Mutations in an antibody Fv designed against hemerythrin

The target was hemerythrin from Desulfoluna, possibly a single domain of the protein: MTEPLVWTEAISVNIPEIDEQHQALFAIINDIIKVHEEQGGPGEILMRIGQLMDYSDRHFLTEEKLMIRHKFPRFVEHNKAHMAYMEQVDLFISDYKTNKQGLIHDMLEFLTHWWREHVSRSDPAYARHIHSD

The starting Fv, numbered sequentially along each chain, was: VH: EVQLQESGPSLVKPSQTLSLTCSVTGDSLAVRGVSWIRKFPGNKLEYMGYIKYLGDTYYHPSLKSRISITRDTSKNQHYLQLSSVTTEDTATYYCANRNGDYWGEGTLVTVSA VL: DIVLTQSPATLSVTPGDSVSLSCRASQSVFVVLHWYQQKSHESPRLLIKYNKFLASGIPSRFSGSGSGTDFTLSINSVETEDFGMYFCQQVFIDPLTFGGGTKLEIK

Modelled complex:
């Protein structure tokens, strides 16, 4: 069973809008985990993955605008990680639609691992840059 | 504000290659990939294909032998090429972002001798 | 290919009427269906994603219902700005396909 994401102050980046968006993303992913554990059908899963993709896109845009505004030197690397995430989730969606049902667990493990790493390790780099001026 | 704009010739002769450009201006980060859609006379819409930001493409199977979708990320431009056109390729061509939130104005391309 | 059949082809109404536009899929697309509006001389405009979610800026008089093979776009109290074409699009199985459209016109 995939463990839910937990947001704590330890992973705060001290940017209120970003911290709020991280908590919202965790909540969306945790809802997908719950629906899957409750044996929700493909329509319920695909709808929630669609919501996740929409919110991820808006969140990444917010981060990328901040990085550009503050001239974060590793912006290109960070942007590529965002795009790679989006393309990997698209691959999971495509495979899920073709009845590869074992893939939902793999997708949830990917989502929880990627977001834990991104929030705790990748995002602080640009946040420290913004705070240091 | 994101703006997408198609450009290219309005008249193409049969057997030639149709080449269109989609220019993305304004808040261009909001466009992560571009789809090409065409609307035939009679209001029939066809999803032709797309290109993702990292370069992966998908093409409609009926077009796969003669379509190419490419991009130049430094110019915020995406390109459609459709080879060996016939009068059946006469349509209004649109580019749009993948999610369908932003569409270009469309450009009418007539294929006629 | 999944065929989407929209009915009626034309729907003539008076502003203030409430209407329903039908989209039927040749096989189940679950809830993975979008709705677009296209007014004369304009580009398509996304109205509803995944049958349920209003796109940004779309008024609440629009709503989607149904699942599987039978979908309905409802417009509660049609306004003069709502006249035009309406298309459903399935985004479940490649190739992605559109319905033939319903024209909503003034009576």
């Amino acid at each position: 069973m995939t463990e839910p994401l937990v947001w704590t102050e330890a992973i705060s980046v001290n940017i209120p809008e970003i911290d709020e968006q991280h908590q919202a993303l965790f909540a969306i992913i945790n809802d997908i985990i719950k629906v899957h554990e409750e044996q929700g059908g493909p329509g319920e899963i695909l709808m929630r993955i669609g919501q996740l993709m929409d919110y991820s896109d808006r969140h990444f845009l917010t981060e990328e605008k901040l990085m550009i505004r503050h001239k974060f030197p590793r912006f290109v690397e960070h942007n590529k990680a965002h795009m790679a995430y989006m393309e990997q989730v698209d691959l999971f969606i495509s495979d899920y639609k073709t009845n590869k049902q074992g893939l939902i667990h793999d997708m949830l493990e990917f989502l929880t691992h990627w977001w834990r790493e991104h929030v705790s390790r990748s995002d602080p780099a640009y946040a420290r840059h913004i705070h240091s001026d | 504000e994101v703006q997408l704009q198609e450009s290219g010739p309005s008249l193409v002769k049969p057997s030639q290659t149709l080449s269109l450009t989609c220019s993305v201006t304004g808040d261009s980060l909001a466009v992560r990939g571009v789809s090409w859609i065409r609307k035939f006379p009679g209001n029939k819409l066809e999803y032709m294909g797309y290109i993702k930001y990292l370069g992966d493409t998908y093409y409609h199977p009926s077009l796969k032998s003669r379509i190419s979708i490419t991009r130049d990320t430094s110019k915020n431009q995406h390109y459609l090429q459709l080879s060996s056109v016939t009068t059946e390729d006469t349509a209004t061509y649109y580019c749009a972002n993948r999610n369908g939130d932003y569409w270009g104005e469309g450009t009418l391309v007539t294929v006629s001798a | 290919d999944i065929v989407l059949t929209q009915s009626p082809a034309t729907l003539s109404v008076t502003p203030g009427d409430s209407v329903s536009l039908s989209c039927r899929a040749s096989q189940s697309v679950f809830v993975v269906l979008h709705w677009y509006q296209q007014k004369s001389h304009e580009s398509p405009r996304l109205l509803i994603k995944y049958n349920k979610f209003l796109a940004s800026g779309i008024p609440s008089r629009f709503s989607g219902s149904g699942s599987g093979t039978d979908f309905t776009l409802s417009i509660n109290s049609v306004e003069t700005e709502d006249f035009g074409m309406y298309f459903c699009q399935q985004v479940f199985i490649d190739p992605l396909t559109f319905g033939g459209g319903t024209k909503l016109e003034i009576k």

All structures and binding outcomes were computer predictions, not measurements.

The first round changed heavy-chain D to N at position 27 and light-chain Y to F at position 50, and predicted affinity decreased. D27, in CDR-H1, had formed a salt bridge with target K65, whereas neutral N27 only grazed target L61 and K65. F50 in CDR-L2 still lay against target M47 and G50. The lost charge pair was the likelier cause, although the mutations were not separated. The starting design remained the baseline.

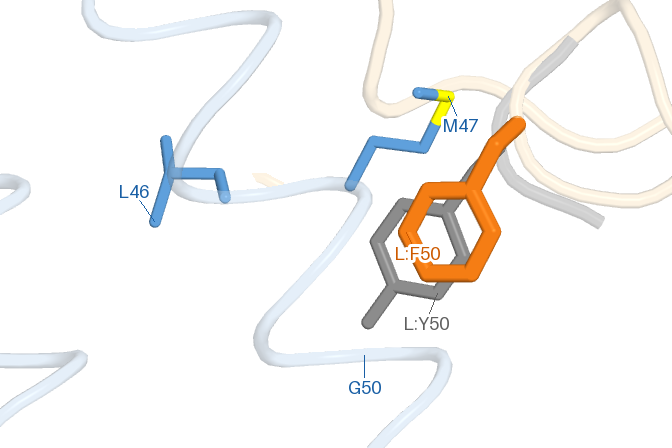
Light-chain Y to F at position 50 near target L46, M47 and G50, with the old side chain gray, the new one orange and target residues blue. In every panel, a dashed line is a polar contact in that particular model; the text goes by what most predictions agree on, which may be fewer bonds.

The next round combined heavy-chain L to G at position 29 with heavy-chain K to Y at position 52. The modelled interface deteriorated sharply. L29 had rested on target L61 and I68, while K52 in CDR-H2 had contacted target E87 and paired with D90. The variant could not be placed reliably, plausibly because it gave up both a hydrophobic contact and a complementary charge.

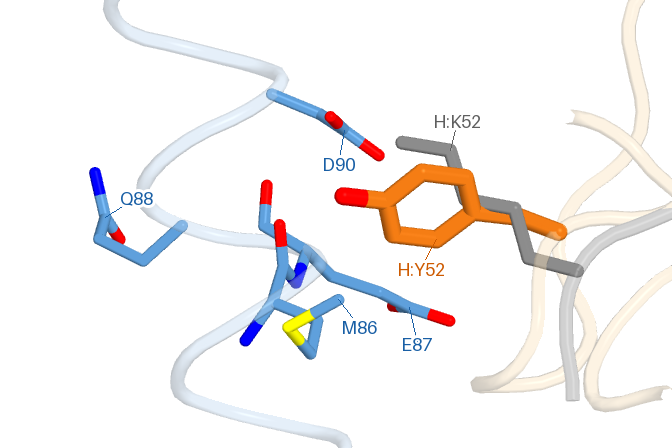
Heavy-chain K to Y at position 52, overlaid on the earlier design's pose, with target M86, E87, Q88 and D90.

Heavy-chain L to K at position 54 was predicted to be very harmful. L54 in CDR-H2 had covered target M83, A84 and E87, with a backbone hydrogen bond to E87. No dependable binding position emerged with lysine. Despite the nearby glutamate, this spot appeared to need a nonpolar side chain against the methionine and alanine.

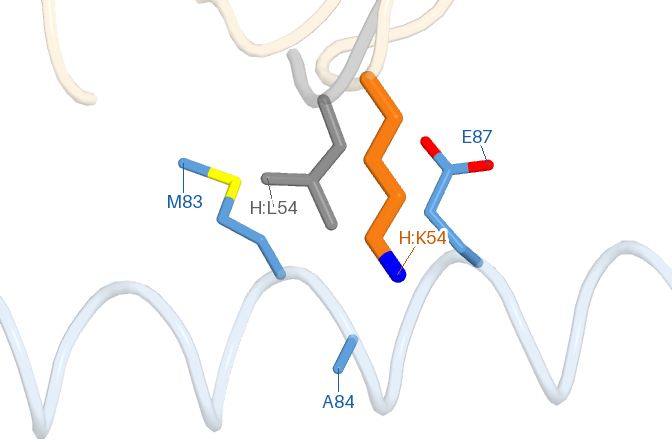
Heavy-chain L to K at position 54 with target M83, A84 and E87.

With heavy-chain D to S at position 56 and light-chain F to H at position 30, predicted affinity increased. D56 in CDR-H2 had placed a negative charge beside target E87, which neutral S56 only brushed. H30 in CDR-L1 kept the phenylalanine's contacts with target P42 and G43, and heavy-chain R32 gained contact with target M86. Relief of charge repulsion was a reasonable explanation, but neither mutation was tested alone. This variant became the baseline.

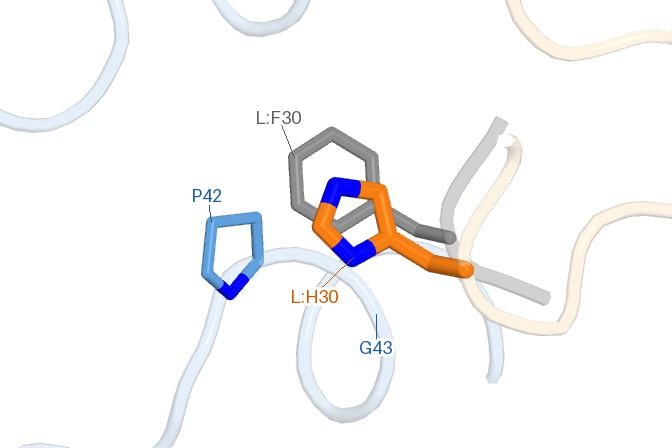
Light-chain F to H at position 30 with target P42 and G43.

Heavy-chain R to H at position 98, together with light-chain Y to P at position 50, made the modelled interface deteriorate severely. R98 in CDR-H3 had paired with target D90, and Y50 had lain over target M47 and G50. Neither replacement held a stable contact, and the heavy chain also lost packing on target L61, M86 and E87. Histidine is shorter than arginine and mostly uncharged, while proline restricts the backbone, so either could have contributed. The baseline was kept.

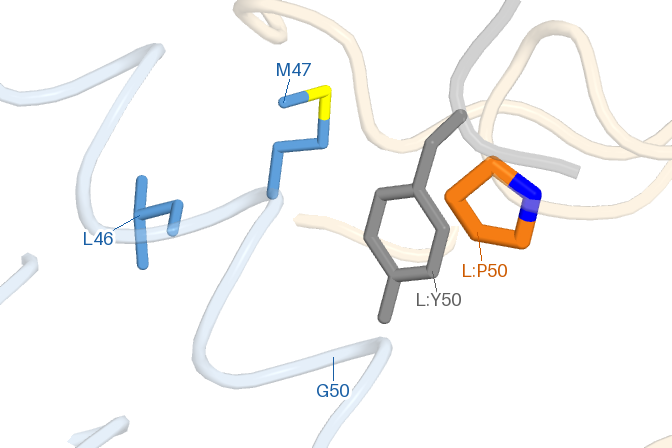
Light-chain Y to P at position 50 with target L46, M47 and G50.

A round pairing heavy-chain L to D at position 29 with heavy-chain L to K at position 54 gave a large decrease in predicted affinity. L29 had contacted target L61, E64 and I68, and L54 the patch around target M83. With both leucines replaced by charged residues, the model found no convincing arrangement. K54 had been very harmful alone, so the effect of D29 remained unknown.

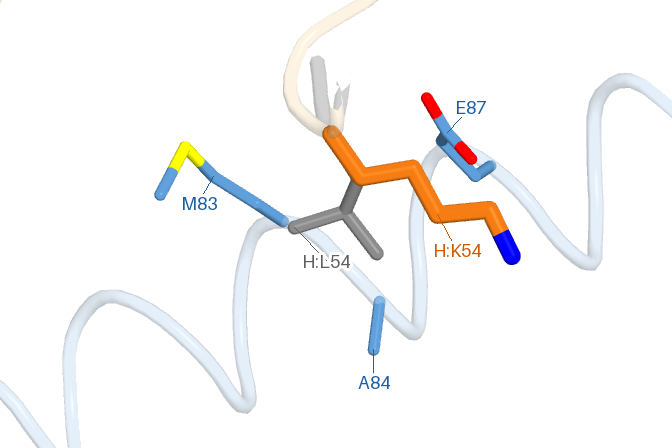
Heavy-chain L to K at position 54, overlaid on the earlier design's pose, with target M83, A84 and E87.

For heavy-chain R to I at position 32, the prediction was also strongly harmful. R32 in CDR-H1 had formed salt bridges with target D57 and E64 and leaned on M86. Isoleucine left the placement of the antibody uncertain, suggesting that a short hydrophobic side chain could not replace a long cation between these acidic residues.

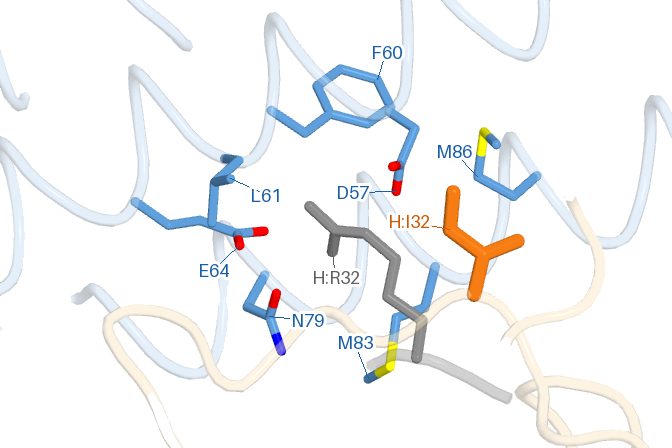
Heavy-chain R to I at position 32 with target D57, F60, L61, E64, N79, M83 and M86.

The following round changed heavy-chain R to E at position 32 and heavy-chain Y to L at position 53. Predicted affinity decreased steeply, and no reliable complex was obtained. Glutamate put a negative charge where arginine had paired with target D57 and E64. Leucine removed the CDR-H2 ring that had contacted target M83, M86 and E87. Charge reversal was a likely contributor, although its share could not be separated.

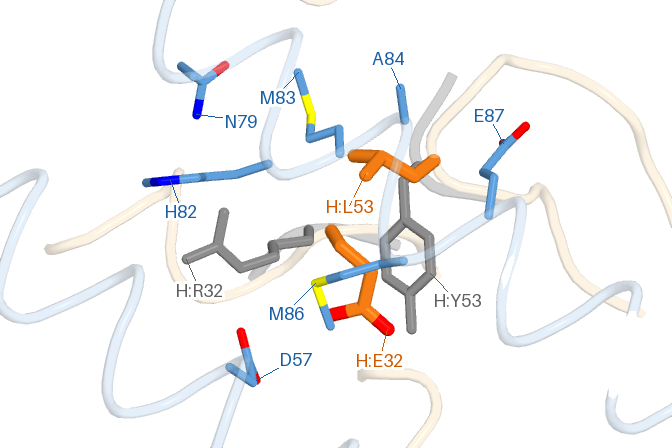
Heavy-chain R to E at position 32 and Y to L at position 53, overlaid on the earlier design's pose, with target D57, N79, H82, M83, A84, M86 and E87.

Heavy-chain L to F at position 29 was predicted to be harmful. F29 retained the leucine's contacts with target L61, E64 and I68 and added K65. Heavy-chain A30 also reached target L61, and heavy-chain R32 reached target M83. These added contacts did not explain the decline, and leucine was retained.

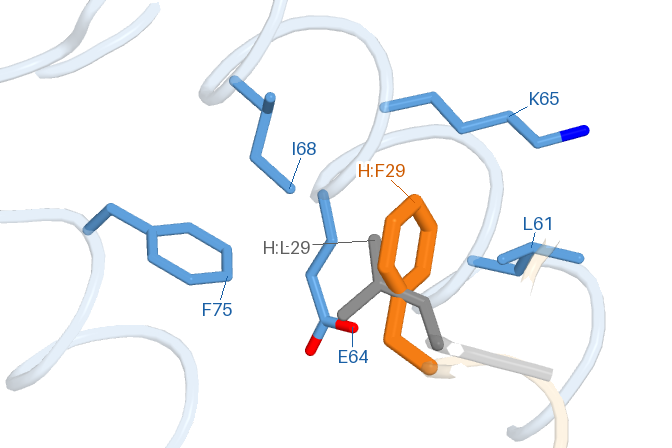
Heavy-chain L to F at position 29 with target L61, E64, K65, I68 and F75.

After heavy-chain G to W at position 33, the modelled interface improved. The CDR-H1 glycine had made no lasting contact, whereas tryptophan packed against target D90. Around it, heavy-chain K52 gained a salt bridge with target D90, heavy-chain Y53 a hydrogen bond to target D57, and heavy-chain A30 a contact with target L61. Heavy-chain R98 lost its pairing with target D90, heavy-chain R32 left target M86, and light-chain Y50 left target G50. The large ring probably filled vacant space and rearranged its neighbours favorably. W33 was carried forward.

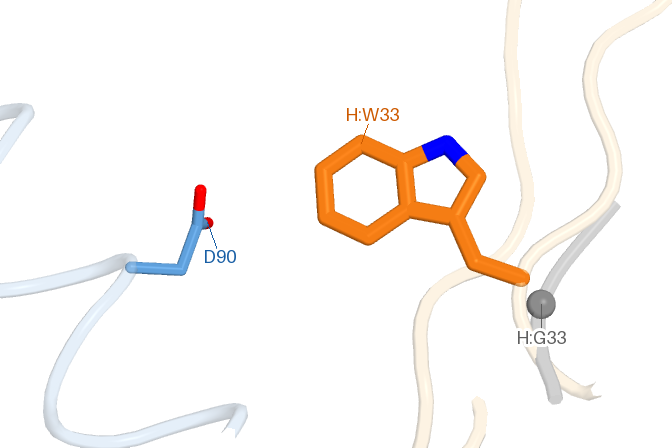
Heavy-chain G to W at position 33 with target D90.

Light-chain V to G at position 91 was predicted to be harmless, leaving affinity about the same. Both residues hydrogen-bonded to target K97 through the CDR-L3 backbone, which probably made the side chain dispensable. A hydrogen bond from heavy-chain N99 to target D54 disappeared without evident cost. The baseline kept valine.

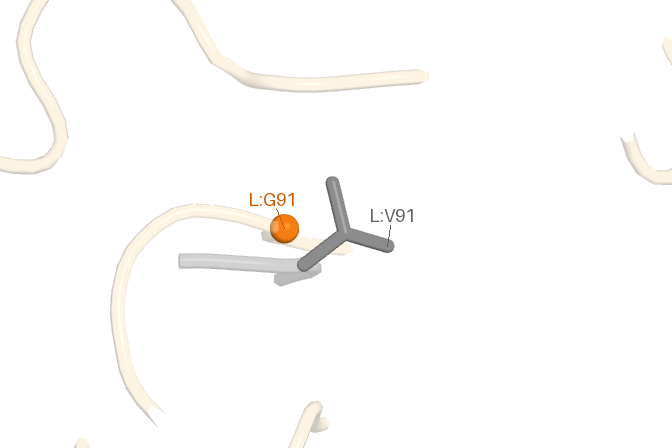
Light-chain V to G at position 91, with no target residue close enough to be drawn.

Predicted affinity decreased when heavy-chain W to F at position 33 was combined with heavy-chain S to R at position 56. The smaller F33 no longer held contact with target D90. S56 had hydrogen-bonded to target E87 in the baseline, but R56 scarcely reached it despite its opposite charge. Heavy-chain R98 returned to target D90, and heavy-chain Y53 lost its bond to target D57. This partly reversed the rearrangement seen with tryptophan, though either mutation could have caused the decline. Neither was kept.

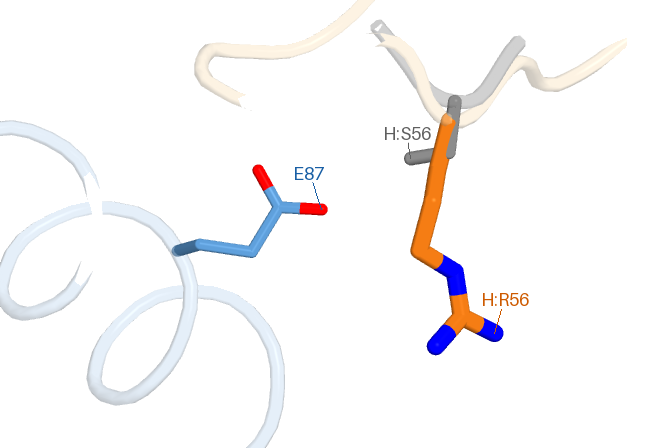
Heavy-chain S to R at position 56 with target E87.

Heavy-chain L to W at position 29 left the modelled interface about as good as before. W29 kept the contacts with target L61, E64 and I68, added K65 and hydrogen-bonded to E64. That bond might explain why tryptophan was tolerated when phenylalanine was not, although they were tested on different baselines. Extra bulk brought no clear gain, and L29 stayed.

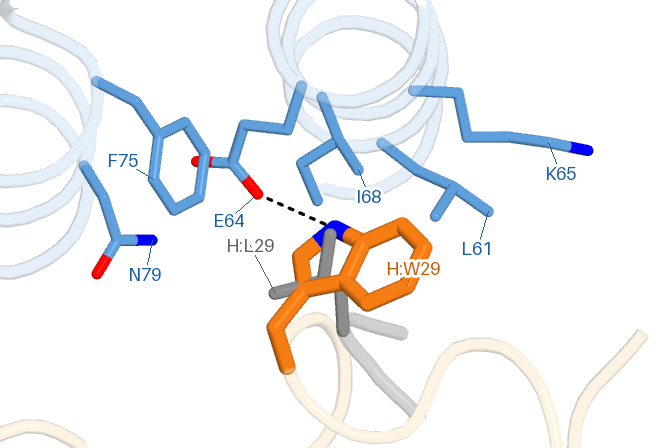
Heavy-chain L to W at position 29 with target L61, E64, K65, I68, F75 and N79.

On its own, heavy-chain Y to L at position 53 was predicted to be highly harmful. Leucine preserved the packing on target M83 and M86 and the backbone hydrogen bond to E87, but lost the tyrosine's hydrogen bond to target D57. Heavy-chain N99 also lost its bond to target D54. The site appeared to need the reach and hydroxyl of tyrosine as well as a hydrophobic surface, and Y53 was retained.

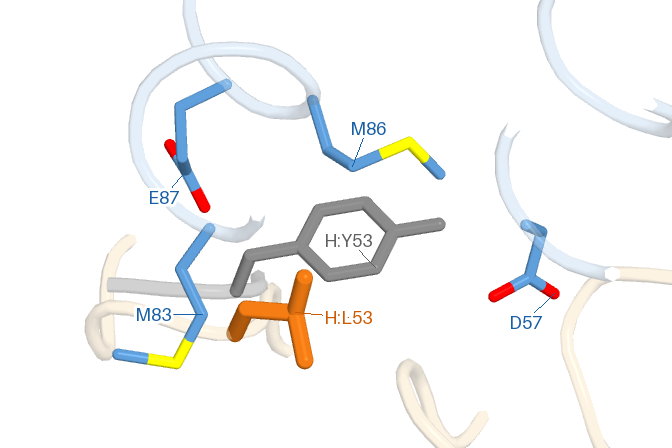
Heavy-chain Y to L at position 53 with target D57, M83, M86 and E87.

Light-chain V to L at position 32 and light-chain D to V at position 94 were together predicted to be helpful. V32 in CDR-L1 had contacted target L46, and the longer leucine also reached M47. Light-chain V31 gained contact with target M47, and light-chain Y50 with target G50 and Q51. Position 94 in CDR-L3 made no consistent contact before or after. Fuller coverage of the hydrophobic patch was a plausible cause, though an indirect effect of V94 could not be excluded. Both mutations entered the baseline.

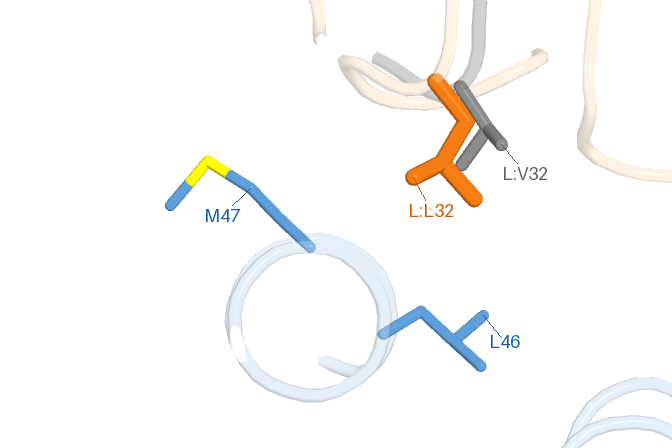
Light-chain V to L at position 32 with target L46 and M47.

With heavy-chain R to Q at position 98 and light-chain H to M at position 30, the modelled interface deteriorated. In this baseline, R98 lay against target M53 and formed salt bridges with D54 and D57, whereas Q98 offered only a hydrogen bond to D57. M30 kept the contact with target G43 and added P42. Heavy-chain R32 paired with target D57, but CDR-H2 lost contacts with target D57 and E87. Removal of the positive charge was the likelier cause, although it was not isolated.

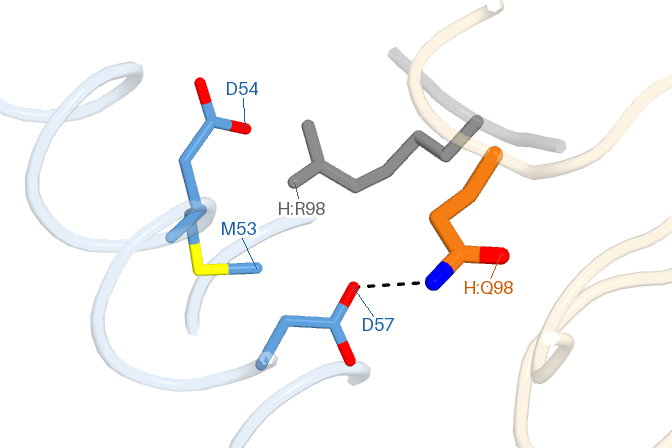
Heavy-chain R to Q at position 98 with target M53, D54 and D57.

The best design therefore carried heavy-chain W33 and S56 and light-chain H30, L32 and V94. Its interface was modelled with confidence, and its predicted affinity was far higher than at the start.

Its sequence was: VH: EVQLQESGPSLVKPSQTLSLTCSVTGDSLAVRWVSWIRKFPGNKLEYMGYIKYLGSTYYHPSLKSRISITRDTSKNQHYLQLSSVTTEDTATYYCANRNGDYWGEGTLVTVSA VL: DIVLTQSPATLSVTPGDSVSLSCRASQSVHVLLHWYQQKSHESPRLLIKYNKFLASGIPSRFSGSGSGTDFTLSINSVETEDFGMYFCQQVFIVPLTFGGGTKLEIK

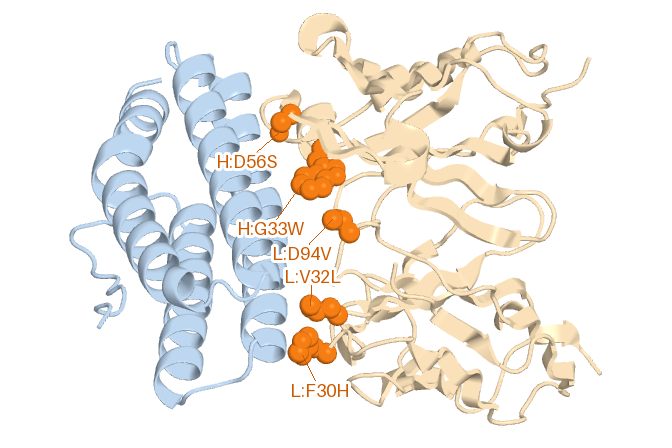
The whole final complex, with the target pale blue, the antibody pale orange and side chains that differ from the start as orange spheres.

Overall, the predictions favored positive charges facing the target's acidic helical surface: heavy-chain R32 at E64, K52 at E87 and D90, and R98 at D54 and D57, alongside light-chain K49 at D54. Heavy-chain D27 supplied the opposite charge for target K65. Of these, only R32 was tested alone. The other well-supported heavy-chain positions were W33 against target D90, Y53 linking target D57 to M83 and M86, and nonpolar L54 on target M83. Leucine was sufficient at heavy-chain position 29.

Evidence from paired mutations also favored small, neutral heavy-chain S56 beside target E87, and light-chain L32 on target L46 and M47, a patch also covered by light-chain V31, Y50, F53 and F92. Light-chain position 91 appeared to need only its backbone. The predictions argued against removing or reversing the paired charges, placing lysine at heavy-chain position 54, replacing heavy-chain Y53 with leucine, or adding bulk at heavy-chain position 29 merely to make more contacts.